Q: The target is a tail fiber assembly protein from Enterobacterales, possibly a single domain of it: MELLAPTAEELTASAEANKSRLRLEADSEIDWRQDAVDLGIATEDEKAQLDEWKKYRVLVNRVDTSNPDWPDKPASQ

The starting antibody Fv, numbered sequentially along each chain, is: VH: QVHLQQSGAELLRPGTSVKMSCKASGYTFTSNYMGWTKQRPGHGLEWIGDIYPKRGGTNYNEKFKGKATLTADKSSSTAYMQFSSLTSEDSAIYYCAREADDEDMVGAFDYWGQGTSVTVSS VL: DIILTQDELSNPVTSGESVSISCRSSKSLASSFGVYSINWFLQRPGQSPQLLIYLALFRASGVSDRFSGSGSGTDFTLEISRVKAEDVGVYYCQQHSPSSITFGGGTKLEIK

The two are predicted to dock like this:
């Protein structure tokens, strides 16, 4: 029983790691699309996906790692 | 303390052009989009377009394409908007407004200039 | 284009009371996350607009907790509790979509 139940500290550490991973992914999806927009060469799809990934990142930033509620990632094209 | 200082009031004749300025201070000018809006009495606010000074990318409201030209001078931290072929419909107060670079406030206009009044007389 | 409609307040508001200001969108605003790109601004007499609420829900830095935003889909609301004289002005909602930025026509708040 005890070997199967993580502590509250272990759950929070796992949530913090997951939050960091989701942030890095969101940043990656945002960075190159933001570059395209900043250069004035973004497609309409790239602009729409950029907006979605930025909203997703806001929600990830606000996840309480002691009681996590993970947002769904933006839909693929 | 972010501050956006706009150029003074303009009185212009129909068919001419005007170029107004928005000088930024208190932040890194190249790090944020600068947007422009039009406000006429009884018509509220209209978005004209924005510019990213670092790379020069612009976005325009379709209504203002060919009418407005947005530019930026990085060395003076100044954004510019030029209107061509002025008519009485262009009489308005024009605002520059910074788009926030904060991840939590993405796309919000967090600081506004004081406005430039343009009057086009017949 | 997305048209935002704001109703007029029928009467001046009594100081200390609460008021709700509505903003309706001509199209359902898409959201994959329950997050909407609706911003609220106050323009006090003779001043430029001031950001109050962003993403429909969140207060901008330095904005009183008397202001709160809510809504989804096509219907959005700005709530102002314990209305003060400093709240007098015109309130604008604004949407930011990838293809356009539009503002509502404004709602004037007056205190009797």
């Amino acid at each position: 029983m005890e070997l199967l139940a993580p502590t509250a500290e272990e759950l929070t550490a796992s949530a913090e790691a997951n939050k960091s991973r989701l942030r890095l992914e969101a940043d990656s999806e945002i960075d190159w699309r933001q570059d395209a927009v900043d250069l004035g060469i973004a497609t309409e799809d790239e602009k729409a996906q950029l907006d979605e990934w930025k909203k997703y990142r806001v929600l990830v930033n606000r996840v309480d790692t002691s009681n996590p509620d993970w947002p769904d990632k933006p839909a693929s094209q | 303390q972010v501050h956006l200082q706009q150029s003074g009031a303009e009185l212009l004749r129909p068919g001419t052009s005007v170029k107004m300025s928005c000088k930024a201070s208190g932040y890194t000018f190249t790090s944020n989009y600068m947007g422009w809006t039009k406000q006429r009495p009884g018509h509220g606010l209209e978005w004209i377009g924005d510019i990213y000074p670092k790379r020069g990318g612009t976005n325009y409201n379709e209504k203002f394409k060919g009418k407005a030209t947005l530019t930026a001078d990085k060395s003076s931290s100044t954004a510019y908007m030029q209107f061509s072929s002025l008519t009485s419909e262009d009489s308005a107060i024009y605002y520059c407004a910074r788009e926030a670079d904060d991840e939590d406030m993405v796309g919000a206009f967090d600081y506004w200039g004081q406005g430039t009044s343009v009057t086009v007389s017949s | 284009d997305i048209i935002l409609t704001q109703d007029e307040l029928s009467n001046p508001v009594t100081s200390g009371e609460s008021v709700s200001i509505s903003c309706r969108s001509s199209k359902s605003l898409a959201s994959s996350f329950g997050v909407y790109s609706i911003n609220w601004f106050l323009q006090r007499p003779g001043q430029s607009p001031q950001l109050l609420i962003y993403l429909a829900l969140f207060r901008a830095s330095g904005v009183s907790d008397r202001f709160s935003g809510s809504g989804s889909g096509t219907d959005f609301t700005l709530e102002i509790s314990r209305v003060k004289a400093e709240d007098v002005g015109v309130y604008y909602c604004q949407q930011h979509s990838p293809s356009s930025i539009t503002f509502g026509g404004g709602t004037k708040l007056e205190i009797k």

All structures and effects here are computed, and none is confirmed by experiment.

What does heavy R55Y do in the first round?

A: Predicted affinity rises, and this becomes the reference. In CDR-H2, tyrosine lies against the target's Asp38 and Leu39, as arginine did. The partners are unchanged, but a flat ring may cover them better than a flexible, charged chain.

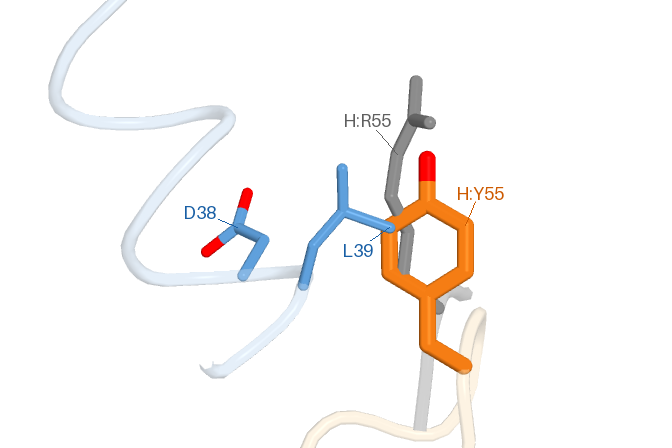
Heavy R55Y beside target Asp38 and Leu39, with the old side chain gray, the new one orange and target residues blue. Only one of the repeated predictions is pictured each time, with dashes for its possible hydrogen bonds; the description keeps to bonds found in a majority of the models.

Q: What about light S32T/L55I?

A: The pair is predicted to impair binding severely. Light Ser32 hydrogen-bonds to target Glu52 and light Leu55 rests on target Val58, but the variant cannot be placed reliably. Both substitutions branch near the backbone, which may crowd these sites; their effects cannot be separated.

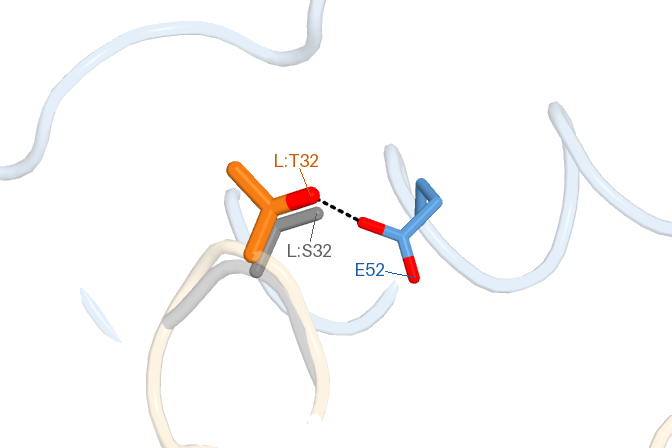
Light S32T with target Glu52.

Q: And light F33K?

A: Predicted affinity falls sharply. Phe33, in CDR-L1, sits among target Glu52, Tyr56, Leu59, Lys73 and Pro74. Lysine yields no dependable pose, perhaps because this largely nonpolar patch accommodates a charge poorly.

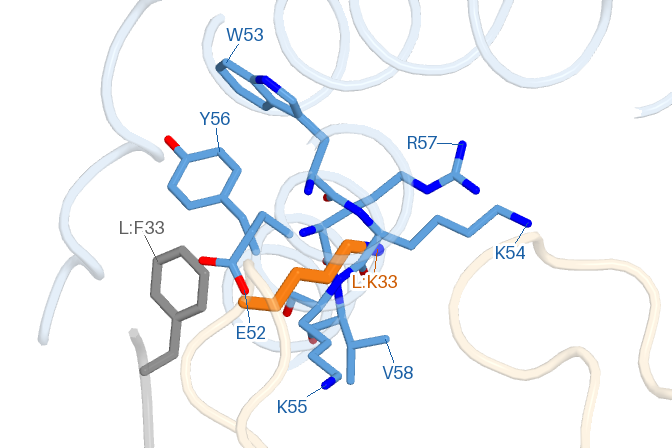
Light F33K laid onto the earlier pose, with target residues Glu52 through Val58.

Q: How does heavy Y55M fare?

A: It is computed to be unfavorable, so tyrosine stays. The binding arrangement becomes uncertain, and methionine may be a poor replacement for the ring's broad contact with target Asp38 and Leu39.

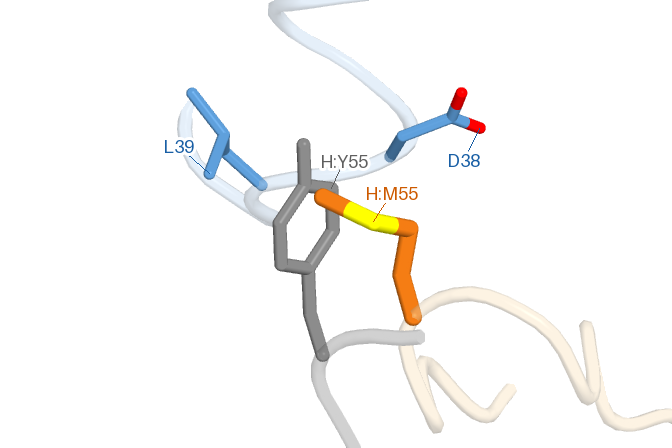
Heavy Y55M with target Asp38 and Leu39.

Q: What happens with light F33Q/S37A?

A: The modelled interface deteriorates badly, and no clear pose emerges. Glutamine brings a polar amide to the patch around target Tyr56 and Leu59, while alanine lacks the hydroxyl with which light Ser37 bonds to target Lys55. Either could be responsible.

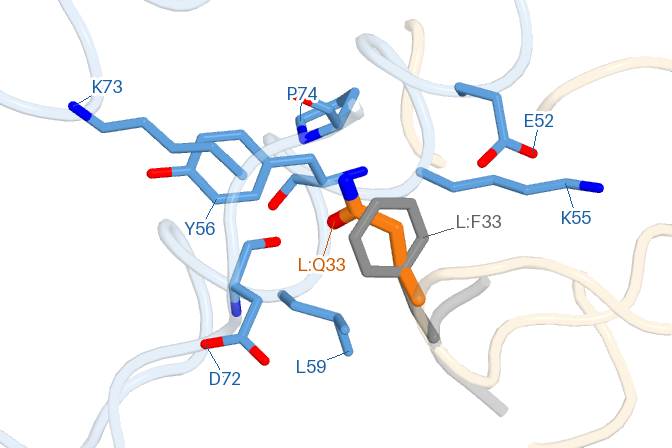
Light F33Q laid onto the earlier pose, near target Tyr56, Leu59 and Pro74.

Q: What does heavy D104Q do?

A: It is predicted to be harmful. Asp104, in CDR-H3, hydrogen-bonds to target Asn61. The glutamine variant's placement is unresolved, but a longer, neutral side chain may be a poorer match beside Asn61 and the positive Arg62.

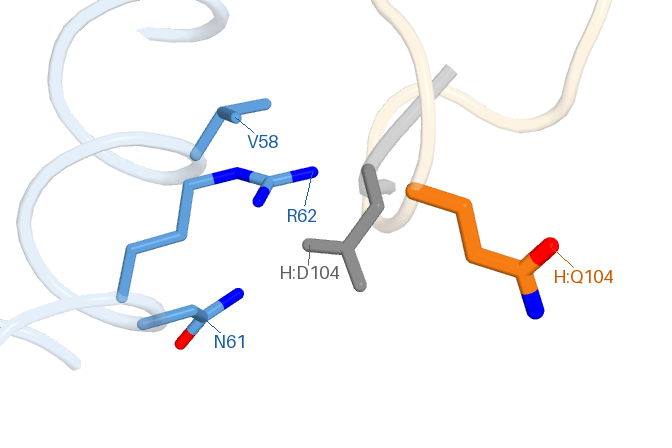
Heavy D104Q with target Val58, Asn61 and Arg62.

Q: And light Y54R, in the framework?

A: Predicted affinity drops steeply. Tyr54 hydrogen-bonds to target Arg62, and arginine would put one positive charge near another. That repulsion is an inference, since the variant has no trustworthy pose.

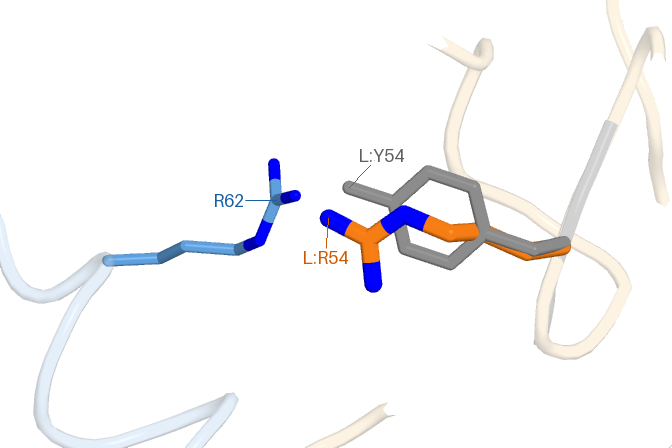
Light Y54R laid onto the earlier pose, with target Arg62.

Q: How about light F33Y?

A: It is computed to be strongly unfavorable, leaving the complex poorly defined. Only a hydroxyl is added, which suggests that the site around target Tyr56 and Pro74 has little tolerance for extra length or polarity.

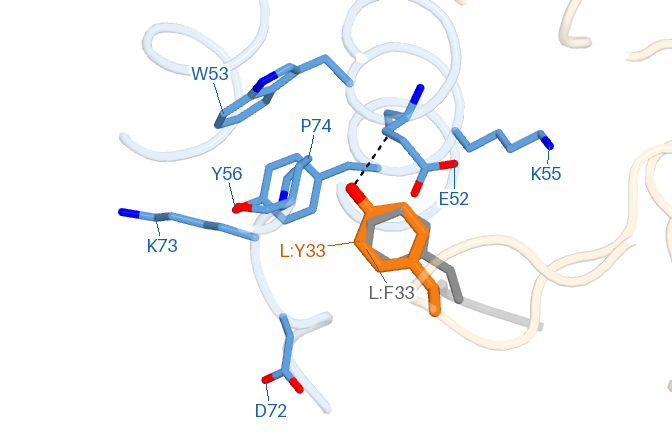
Light F33Y near target Glu52, Tyr56, Lys73 and Pro74.

Q: What comes of light S37E?

A: It is predicted to impair binding. Glutamate could in principle pair with target Lys55, serine's hydrogen-bond partner, but no reliable structure supports that. It may be too long, or be repelled by the target's nearby Asp51.

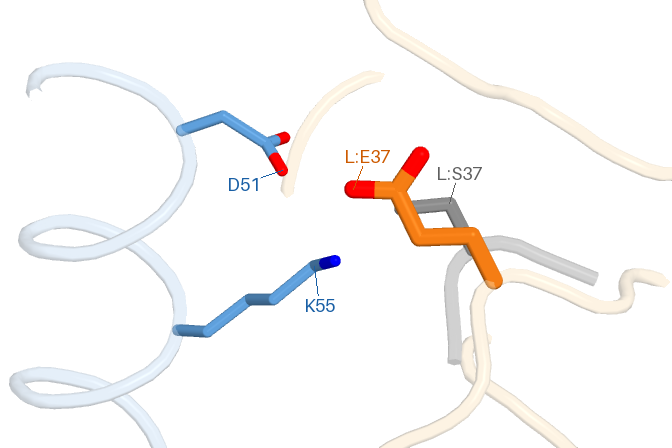
Light S37E with target Asp51 and Lys55.

Q: And light V35L?

A: The modelled interface improves, giving a new reference. Valine in this CDR-L1 position touches target Lys55 and Leu59. Leucine keeps both and also reaches Val58, so its extra carbon probably covers more of the helix's nonpolar face.

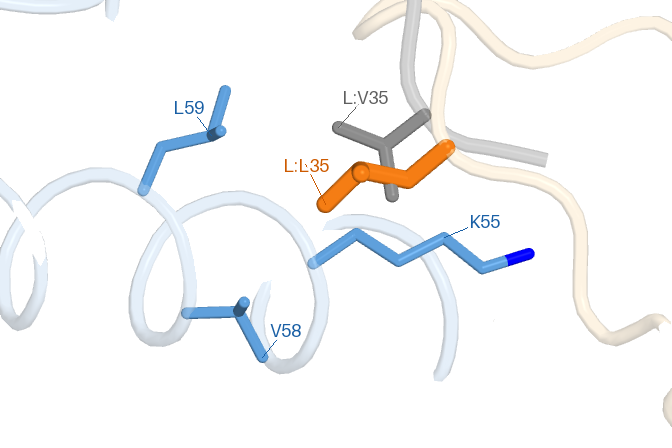
Light V35L with target Lys55, Val58 and Leu59.

Q: What does heavy Y55F do?

A: Predicted affinity falls. Phenylalanine still lies against target Asp38 and Leu39, so the contacts do not explain the loss. Tyrosine's hydroxyl may suit this partly polar spot, although no hydrogen bond to the target appears.

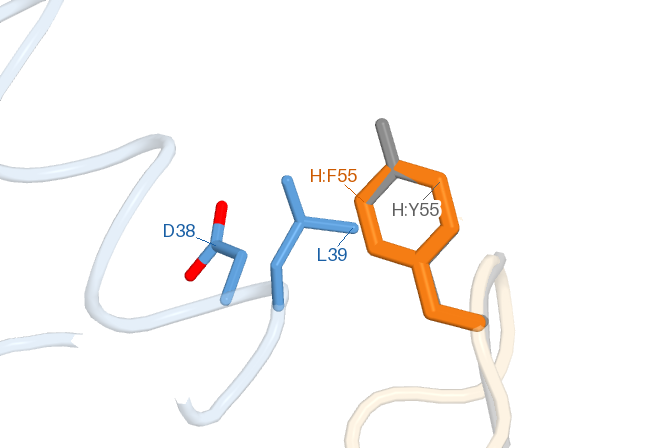
Heavy Y55F with target Asp38 and Leu39.

Q: What about light F33I?

A: It is predicted to be helpful and is carried forward. Isoleucine keeps phenylalanine's current contacts with target Glu52, Tyr56, Leu59 and Pro74, and adds Lys55. Hydrogen bonds also appear from light Ser31 and the light Ser32 backbone to target Glu52, and from the light Leu35 backbone to target Lys55. A smaller, still nonpolar side chain may let the whole loop settle closer.

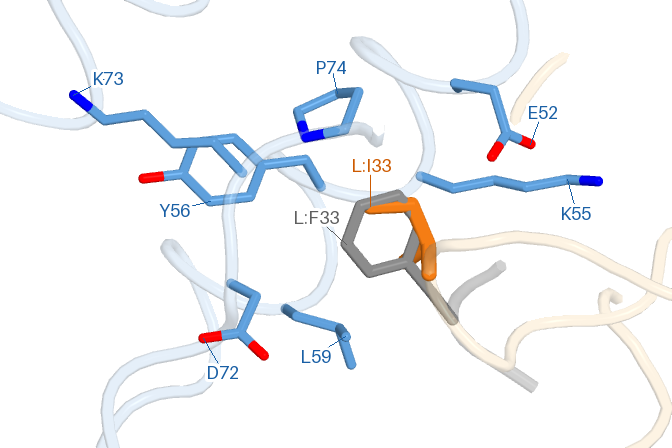
Light F33I among target Glu52, Lys55, Tyr56, Leu59 and Pro74.

Q: How does heavy Y55D with light L35F fare?

A: Together they are predicted to be very harmful, with no convincing pose. Aspartate would bring a negative charge beside target Asp38, and phenylalanine may overfill leucine's place against target Lys55, Val58 and Leu59. Neither is tested alone.

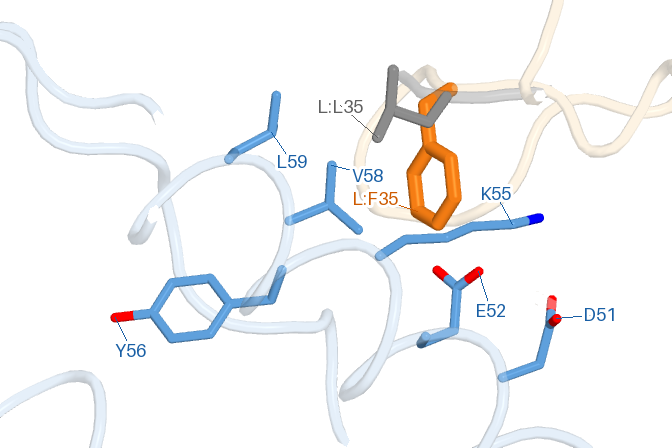
Light L35F laid onto the earlier pose, near target Lys55, Val58 and Leu59.

Q: And heavy N32L/G57M?

A: Predicted affinity rises, and both substitutions join the reference. Heavy position 32, in CDR-H1, has no lasting target contact before or after. In CDR-H2, Met57 reaches target Asp38 and Gly40, where glycine made no steady contact. Meanwhile heavy Asp104 trades a salt bridge with target Arg62 for contact with Val58 and a hydrogen bond to Asn61. Methionine's added surface is a plausible cause, but leucine could contribute indirectly.

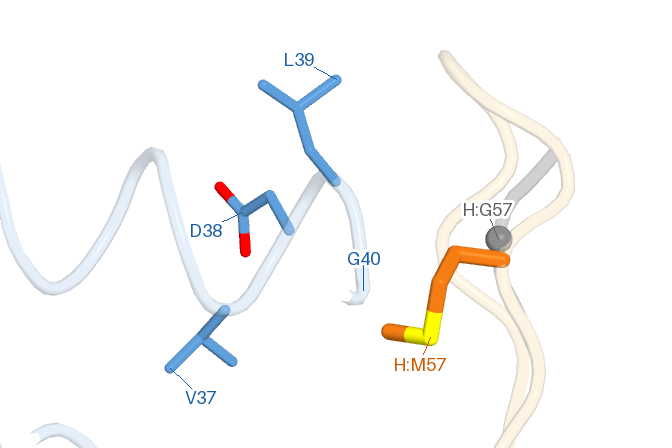
Heavy G57M with target Val37, Asp38, Leu39 and Gly40.

Q: What happens with heavy Y33G/E103D?

A: The modelled interface deteriorates greatly. Glycine gives up heavy Tyr33's hydrogen bond to target Asp38. The shorter Asp103 loses glutamate's salt bridge with target Arg57 and pairs with Arg23, holding Asn61 through its backbone. Heavy Tyr52 also loses target Asp38, and heavy Asp104 loses Val58 and Asn61. New contacts, from heavy Met57 to target Val37 and heavy Asp101 to target Lys54, apparently cannot compensate. Either substitution may drive the loss.

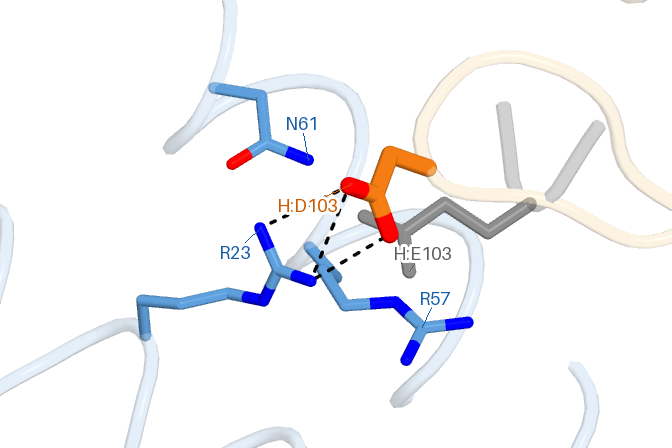
Heavy E103D with target Arg23, Arg57 and Asn61.

Q: And light L35V/L55R?

A: This is computed to be highly unfavorable, and the antibody adopts a different pose. Both leucines lie against target Lys55 and Val58 in the reference. Now light Val35 only grazes target Ser66, while light Arg55 forms a salt bridge with target Asp64 and a hydrogen bond to Thr65. Valine is compatible with the original pose in earlier designs, so suspicion falls on arginine near target Lys55, though it is not isolated.

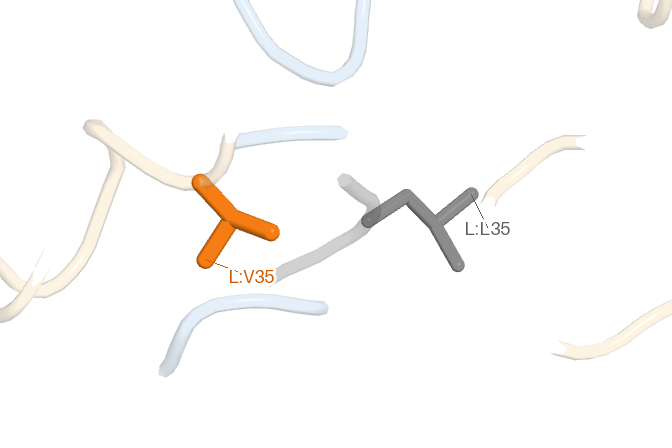
Light L35V, with the old binder laid onto the new pose and no target residue close enough to draw.

Q: What does light S31D do?

A: Predicted affinity is essentially unchanged, and the reference stands. Serine's hydrogen bond to target Glu52 goes, as does the one from the light Ser32 backbone, and aspartate merely brushes target Lys55. Those bonds may matter little, or attraction to the lysine may offset their loss.

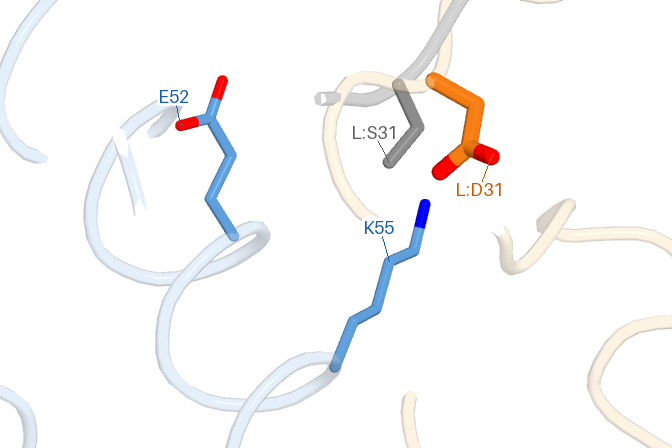
Light S31D with target Glu52 and Lys55.

Q: Which design is best overall?

A: The one carrying heavy N32L/R55Y/G57M and light F33I/V35L, with a confidently modelled interface and far higher predicted affinity than the start: VH: QVHLQQSGAELLRPGTSVKMSCKASGYTFTSLYMGWTKQRPGHGLEWIGDIYPKYGMTNYNEKFKGKATLTADKSSSTAYMQFSSLTSEDSAIYYCAREADDEDMVGAFDYWGQGTSVTVSS VL: DIILTQDELSNPVTSGESVSISCRSSKSLASSIGLYSINWFLQRPGQSPQLLIYLALFRASGVSDRFSGSGSGTDFTLEISRVKAEDVGVYYCQQHSPSSITFGGGTKLEIK

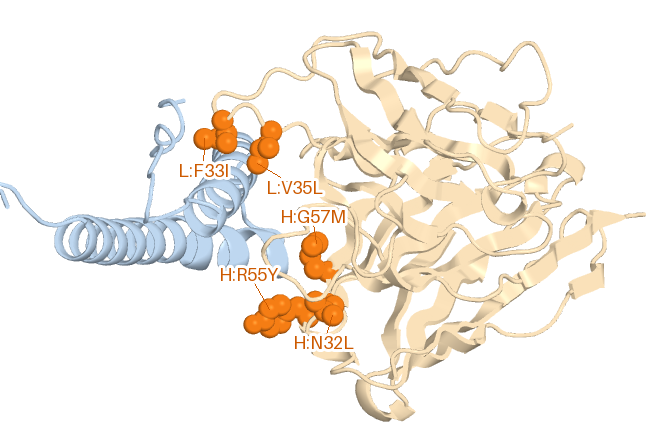
The final complex, with the target pale blue, the binder pale orange and the side chains that differ from the start as orange spheres.

Q: What does this target want from a binder?

A: The predictions favor medium-sized aliphatic side chains against the target's Lys55, Tyr56, Val58 and Leu59: light Ile33 and Leu35, alongside the retained light Leu55. Around target Asp38, they favor tyrosine at heavy 55 over arginine, methionine or phenylalanine, with heavy Tyr33, Tyr52 and Met57 completing the contact.

The best model also keeps light Ser32 bonded to target Glu52, light Ser37 to Lys55 and light Tyr54 to Arg62. Its acidic heavy Glu103 and Asp104 meet target Arg57 and Asn61. Light 31 tolerates serine or aspartate.

The predictions argue against polar or charged side chains at light 33, arginine at light 54, glutamate at light 37 and glutamine at heavy 104. Evidence against aspartate at heavy 55, arginine at light 55, phenylalanine at light 35 and shortening heavy 33 or 103 is less direct, because it comes only from paired substitutions.